Scientist: Which surface of the target does the binder cover?

Colleague: A mostly helical patch, with adjoining loops, on an SMI1/KNR4 family protein from Streptomyces. The binder is a nanobody. Every structure and binding outcome here is a computed prediction, not a measurement.

Scientist: The target is: MTDDELFDAVEARVREGRPTDFPQQLPLPGPAALAAVEDFERIVGRPMPPLVRRIYLEMADGGIGPFGGICALEDEGMLDGYVEYLTARLDPEDPPPPPAGVLFFCDMGCAQWFLLDCRHPDGQMWWWEEGDRYKLDLTFPQWLESWLSGRSWSERGATEAINSLKLSDESWIGPWATEGLAIEMPDGP

The starting nanobody, numbered sequentially rather than by an antibody scheme, is: QVQLQESGGGLVQAGGSLRLSCTYSGQTGRNLINGWFRQAPGKERETVATILVPIDRTQYADAVKGRFTISRDNAKDTVYLEMNSLKPEDTAVYYCASLDVDEGGGLYTNWGQGTQVTVSS

A model of the two together, with the target as the first chain:
Amino acid sequence: MTDDELFDAVEARVREGRPTDFPQQLPLPGPAALAAVEDFERIVGRPMPPLVRRIYLEMADGGIGPFGGICALEDEGMLDGYVEYLTARLDPEDPPPPPAGVLFFCDMGCAQWFLLDCRHPDGQMWWWEEGDRYKLDLTFPQWLESWLSGRSWSERGATEAINSLKLSDESWIGPWATEGLAIEMPDGP
Amino acid sequence: QVQLQESGGGLVQAGGSLRLSCTYSGQTGRNLINGWFRQAPGKERETVATILVPIDRTQYADAVKGRFTISRDNAKDTVYLEMNSLKPEDTAVYYCASLDVDEGGGLYTNWGQGTQVTVSS
Repeated sequence: MTDDELFDAVEARVREGRPTDFPQQLPLPGPAALAAVEDFERIVGRPMPPLVRRIYLEMADGGIGPFGGICALEDEGMLDGYVEYLTARLDPEDPPPPPAGVLFFCDMGCAQWFLLDCRHPDGQMWWWEEGDRYKLDLTFPQWLESWLSGRSWSERGATEAINSLKLSDESWIGPWATEGLAIEMPDGP
Repeated sequence: QVQLQESGGGLVQAGGSLRLSCTYSGQTGRNLINGWFRQAPGKERETVATILVPIDRTQYADAVKGRFTISRDNAKDTVYLEMNSLKPEDTAVYYCASLDVDEGGGLYTNWGQGTQVTVSS
């Protein structure tokens, strides 16, 4: 599907009262301010992927997508977590943060996350499981399309469904892939 | 390389005020997070305050909240620490530091030499 088709399909799902996999508890927040997106891009140092940017600016500041939806951008959202994570390390012996441009994006519960990697122009998706990091065979548009196609990750067996999307069966704990681009895996850990 | 130099330390009586300055030069990369730190004799270095330069977002240690203010002047490449209602327990060497959000690996990699602040009772 094109970005326009994906946007329209998500918008239709929102109008049907199904912005996430869960029953809607509260109204969606309004769209994010342009200044908040500009601050994100300035601090992260990468452009926000176009479809992500459009959803935040034109539809809602979070609360759309798989599980409980993507994180809000503004207050107590994705940017606050990013900055806090970057500044938490005072001891060189502590584990380093994710690479610049990679953010915790969609909470799956049980210490699992989808990460958004803004080093890829369309957004590379990663699965975070209790500190382990798996590069997925999905950009953000493909991730969104997979959700819209009814391949629910929030249903029974979500972990098994996500495992089939990994670019590698290796349960990898090694360093982040420095190339960070979608589809391609770096040579081993 | 970013070079940092502190000034404004000294001796002051309890309840007094001081303003520390940190000037930086040779800025390369994205040193977007600046901080003030202190180390008292026999203690570990601790964070006092930080500022995220593009949007002036600040954070403070609980011990200094409401008494200290971090700010910046982009025109002068200077970060300030305004210290009010000083207590003897604020006595320490104060350091400024910067963090490169891309290359630093989450560590403050550029440090000043330190300035002594002594608060007498």

Each trial alters the parent, the best design so far. We begin with L to T at position 32 and V to I at position 101. L32, in CDR1, grazes target R42 and I43; V101, in CDR3, rests on target L86. Improvement or regression?

Colleague: A predicted regression. I101 still meets L86, but T32 has no lasting contact, and binder N31 takes over R30's hydrogen bonds to the target backbone. Neither swap can be singled out.

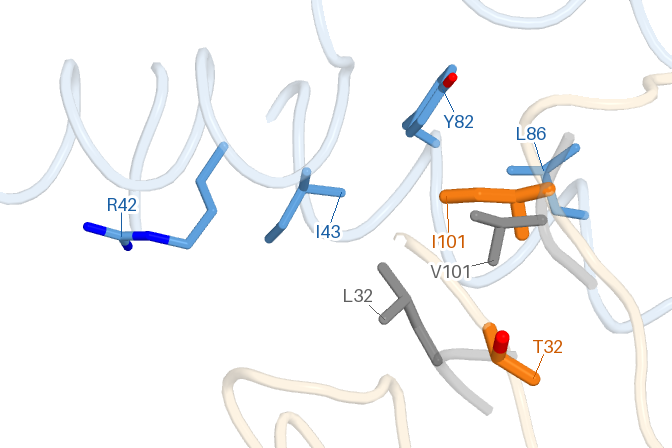
L to T at position 32 and V to I at position 101 near target R42, I43, Y82 and L86, with old side chains gray, new ones orange and target residues blue. The close-ups each come from a single predicted structure, whose polar contacts are dashed; the description keeps to bonds found in a majority of the models.

Scientist: Will I to V at position 55 engage the target more strongly? This CDR2 residue lies against target D39 and I43.

Colleague: No, less strongly in the prediction. V55 touches R42 and I43 but leaves D39, and binder R30 loses its backbone hydrogen bonds. Isoleucine's shape may seat the loops better.

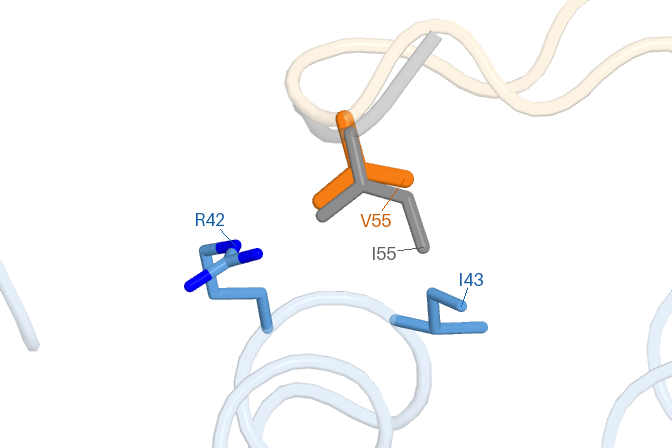
I to V at position 55 by target R42 and I43, with the old binder overlaid on the new pose.

Scientist: Would I regret ordering L to F at position 32, where leucine only brushes target R42 and I43?

Colleague: Probably; predicted binding falls sharply, and the binder has no reliable placement. Leucine's light contacts don't explain that.

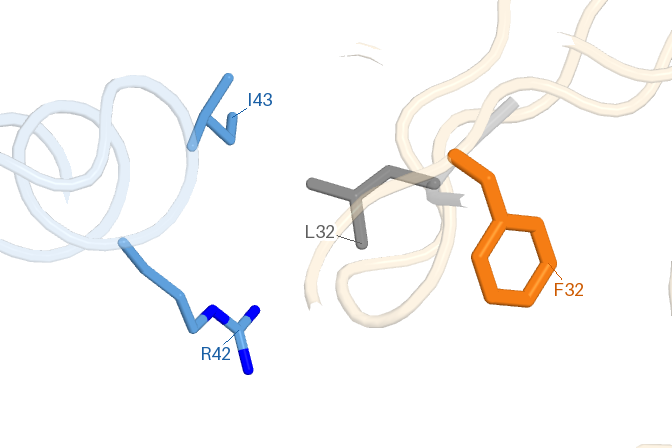
L to F at position 32, beside target R42 and I43.

Scientist: Try R to H at position 30 with L to I at position 32. R30 hydrogen-bonds to the backbone of target R42 and I43, which L32 grazes. Stronger or weaker?

Colleague: Much weaker as modelled, with an uncertain pose. Histidine may lack arginine's reach, though either swap could be responsible.

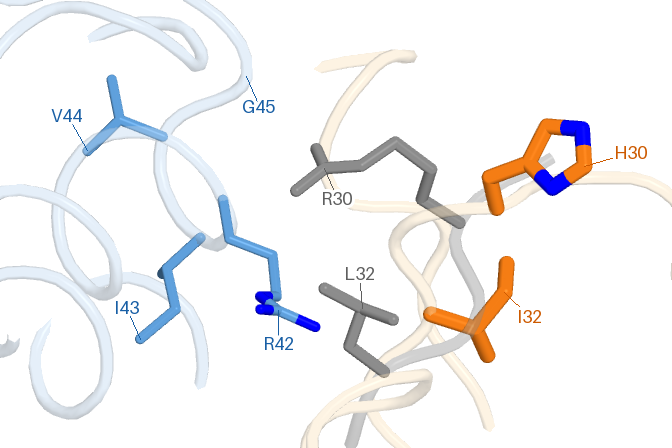
R to H at position 30 and L to I at position 32, near target R42 through G45.

Scientist: Is L to S at position 52 an improvement or a regression? This CDR2 leucine contacts target I43 and V83.

Colleague: A large predicted regression, without a dependable pose. Small, polar serine probably cannot cover those hydrophobic side chains.

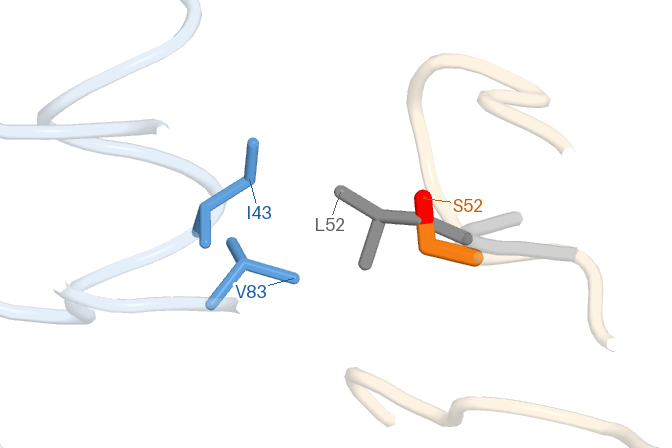
L to S at position 52, overlaid on the parent's pose by target I43 and V83.

Scientist: Will R to T at position 30 with I to D at position 33 strengthen binding? R30 bonds to the target backbone, and I33 leans on target T87.

Colleague: No, it is predicted to be far weaker, with no clear docking. Shortening the hydrogen-bond donor and putting charge into a nonpolar contact could both hurt.

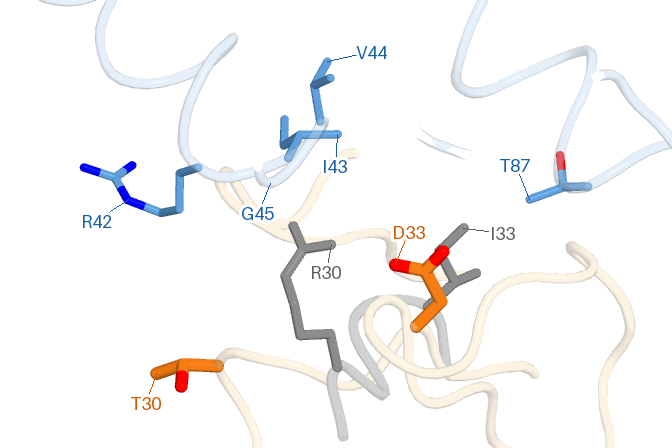
R to T at position 30 and I to D at position 33, overlaid on the parent's pose near target R42, I43 and T87.

Scientist: Would I regret T to S at position 28 with G to A at position 106? T28 has no steady contact, and G106 skims target L86, R89 and P97.

Colleague: No, predicted binding improves, and this becomes the parent. The pose changes, yet neither new residue holds a contact. Alanine might restrict CDR3's flexibility, but the contacts don't explain the gain or say which swap matters.

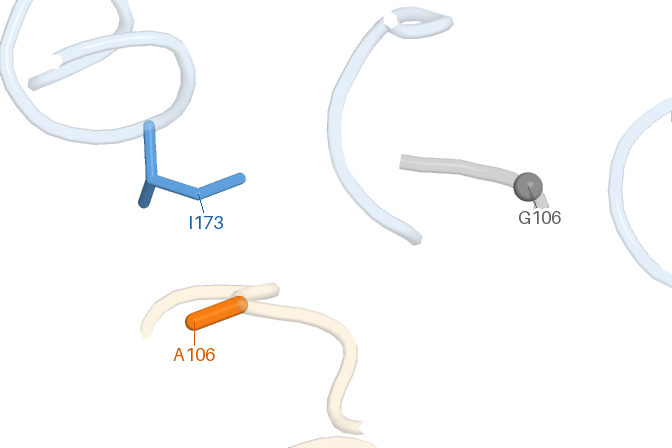
G to A at position 106 near target I173, with the old binder overlaid on the new pose.

Scientist: Take L to I at position 52 with G to P at position 105. L52 covers target I43 and V83, and G105 now shares a backbone hydrogen bond with target A100. Stronger or weaker?

Colleague: Far weaker by prediction, and the placement is unresolved. Proline lacks a backbone NH and restricts the loop, while isoleucine branches differently; either could matter.

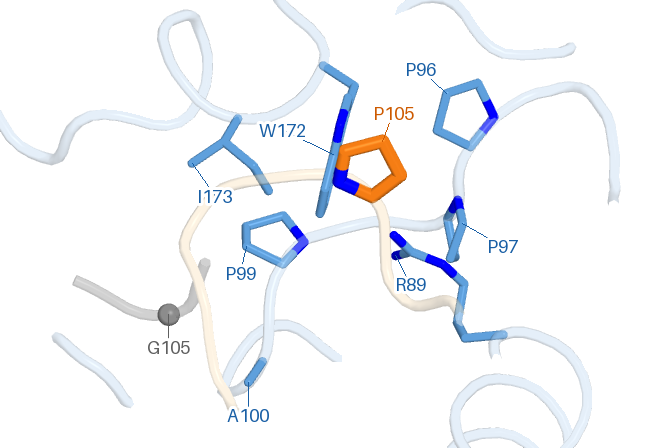
G to P at position 105, overlaid on the parent's pose near target R89, P99, A100 and W172.

Scientist: Does P to Q at position 54 improve on the parent? This CDR2 proline sits against target R42 and I43.

Colleague: It is a steep computed regression, with no trustworthy pose. The ring probably supplies both a compact contact and the loop's shape.

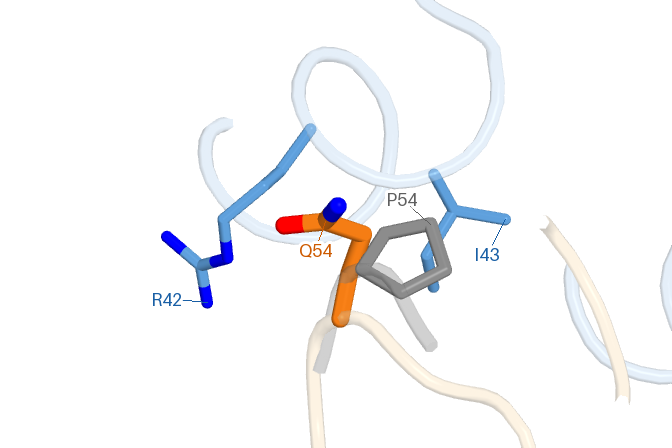
P to Q at position 54, beside target R42 and I43.

Scientist: Will I to Y at position 55 with A to I at position 97 bind more strongly? I55 meets target D39, R42 and I43, while A97 just reaches target L90.

Colleague: No, much less strongly in the model, which finds no settled pose. Both swaps add bulk, so crowding at either site is plausible.

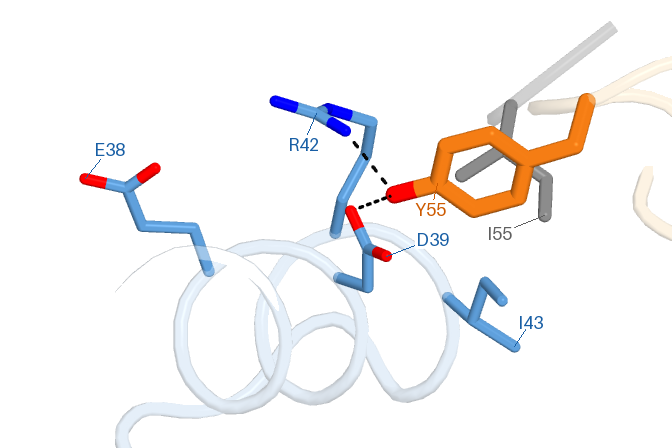
I to Y at position 55, near target E38, D39, R42 and I43.

Scientist: Would I regret P to M at position 54 with G to R at position 104? P54 touches target R42 and I43, and G104's backbone hydrogen-bonds to target R119.

Colleague: Probably; predicted binding gets worse. R104 keeps that bond, while M54 retains R42 but loses I43. That lost contact may contribute, though the swaps aren't separated.

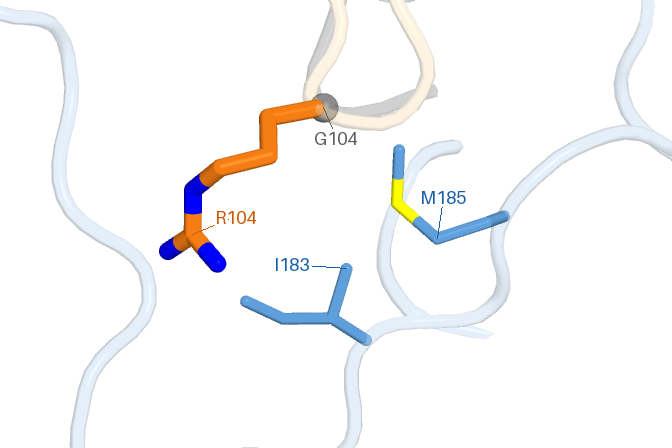
G to R at position 104, near target I183 and M185.

Scientist: What about I to P at position 33 with I to M at position 55? I33 contacts target L86, T87 and L90, and I55 contacts target D39, R42 and I43. Stronger or weaker?

Colleague: Much weaker, the prediction says, with a doubtful pose. Proline could distort CDR1, and flexible methionine may fit less snugly.

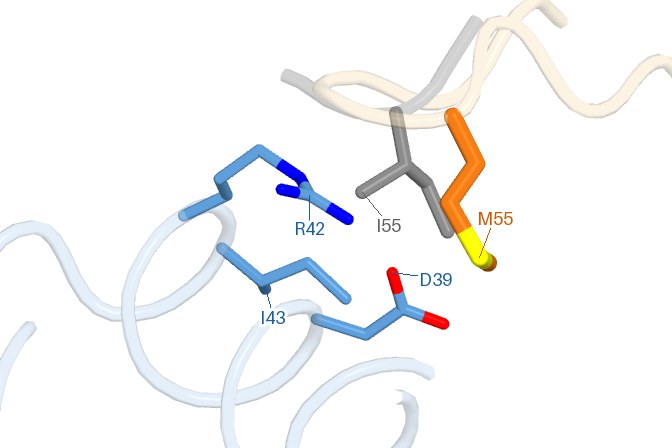
I to M at position 55, overlaid on the parent's pose by target D39, R42 and I43.

Scientist: Is L to V at position 32 an improvement or a regression? In this parent, the leucine rests on target L86.

Colleague: A large predicted regression, with no convincing placement. Smaller valine and larger phenylalanine both fare badly, suggesting that leucine's particular shape matters, perhaps to CDR1's conformation.

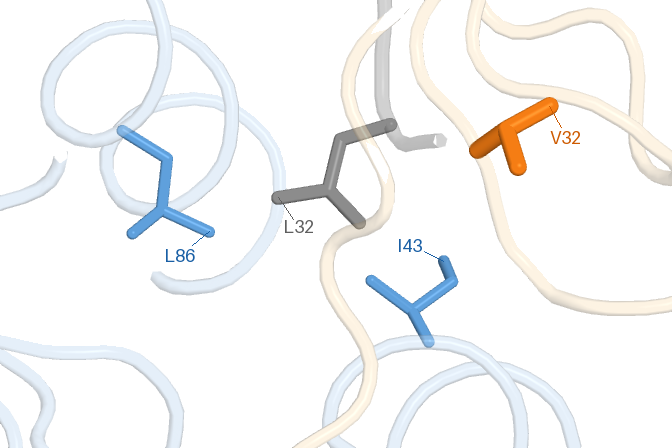
L to V at position 32, near target I43 and L86.

Scientist: Will L to I at position 107 engage the target more strongly? This CDR3 leucine touches target L86, R89, A100 and W172.

Colleague: Yes, more strongly as modelled, so it carries forward. I107 lies against L86 and P99. Binder L32 leaves L86, and binder R45, in the framework, gains a salt bridge to target D91. Branching nearer the backbone may reseat the loop and let that charge pair form.

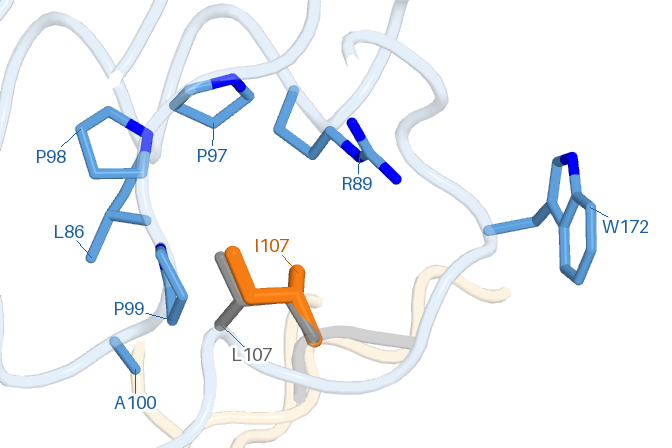
L to I at position 107, among target L86, R89, P99, A100 and W172.

Scientist: Would I regret L to R at position 32 with G to M at position 105? L32 now contacts target I43, and G105 keeps its backbone bond to target A100.

Colleague: Probably; expected binding drops heavily, and the pose is uncertain. Charge beside I43 or a side chain in the glycine's place could each disturb the fit.

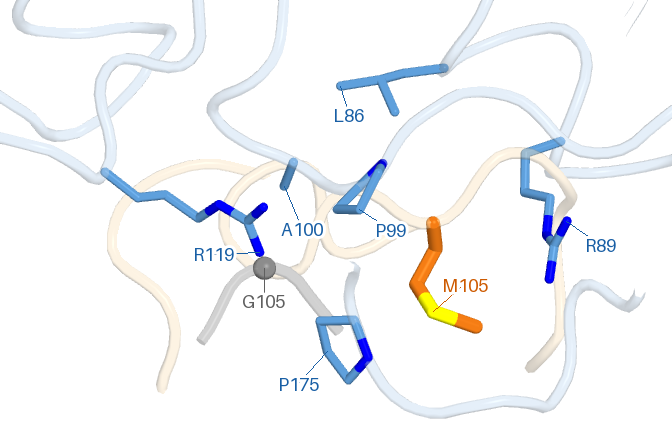
G to M at position 105, overlaid on the parent's pose near target L86, R89, P99 and A100.

Scientist: Consider R to Q at position 30 with I to L at position 107. R30 bonds to the backbone of target R42, I43 and V44, while I107 touches target L86 and P99. Stronger or weaker?

Colleague: Far weaker in the prediction. L107 adds contacts with R89 and A100, but Q30 holds none, and the binder's L32 and G104 lose their links to target I43 and R119. Losing arginine's anchoring and undoing the isoleucine swap probably both contribute.

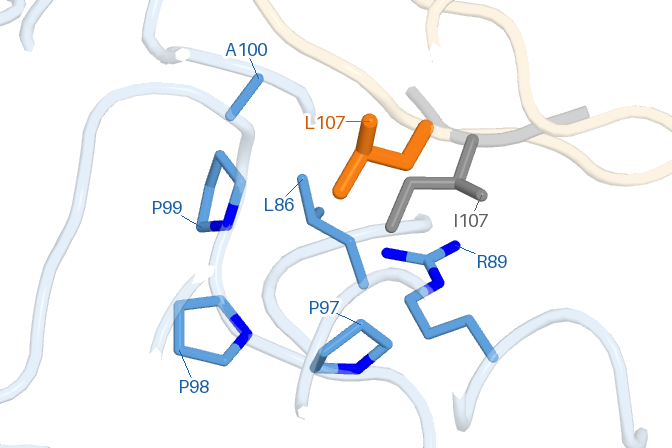
I to L at position 107, among target L86, R89, P99 and A100.

Scientist: Is S to G at position 98 an improvement or a regression? This CDR3 serine grazes target L90.

Colleague: Neither; it is predicted to perform on par, so the parent stays. Glycine grazes L90 too, suggesting the hydroxyl adds little.

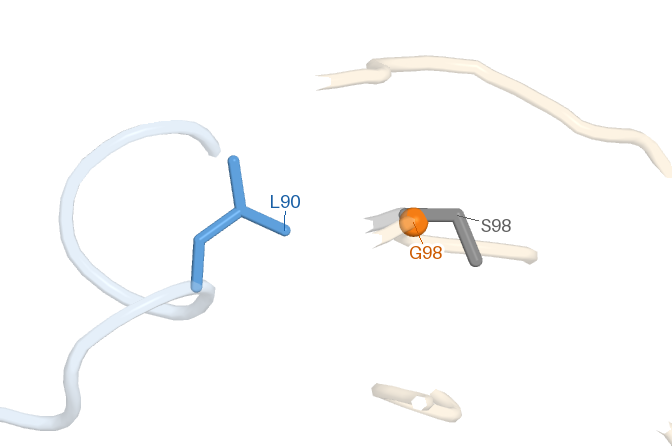
S to G at position 98, beside target L90.

Scientist: Which design comes out best?

Colleague: The one with T to S at position 28, G to A at position 106 and L to I at position 107. It is predicted to bind far better than the start, with a confidently modelled interface: QVQLQESGGGLVQAGGSLRLSCTYSGQSGRNLINGWFRQAPGKERETVATILVPIDRTQYADAVKGRFTISRDNAKDTVYLEMNSLKPEDTAVYYCASLDVDEGGAIYTNWGQGTQVTVSS

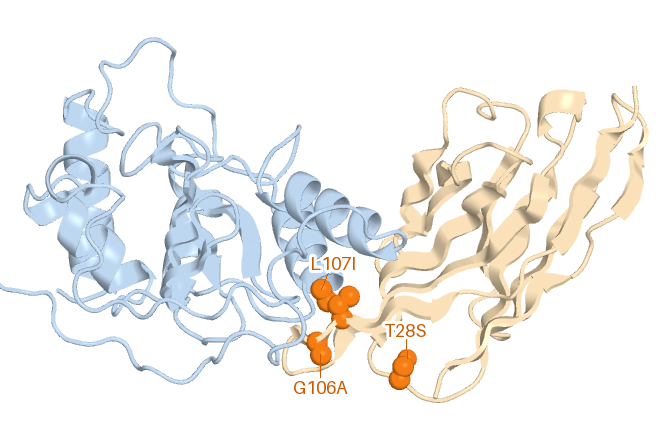
The final complex, with the target pale blue, the binder pale orange and changed side chains as orange spheres.

Scientist: So what does this target want from a binder?

Colleague: The predictions favor close-fitting nonpolar side chains: binder L32, L52, P54 and I55 around target I43, and binder I33, L99 and I107 against target L86, with framework F37 and W111 on target L90. They keep arginines as polar anchors, with binder R30 on the backbone of target R42 through V44, R57 paired with target D80, and R45 with target D91. In CDR3, they favor isoleucine over leucine at 107 and retain glycines at 104 and 105, whose backbones bond to target R119 and A100.

They argue against resizing L32, shortening I55, or putting polar residues at 52 and 54. Replacing R30, I33 or G105 also looks risky, though those swaps only appear in pairs.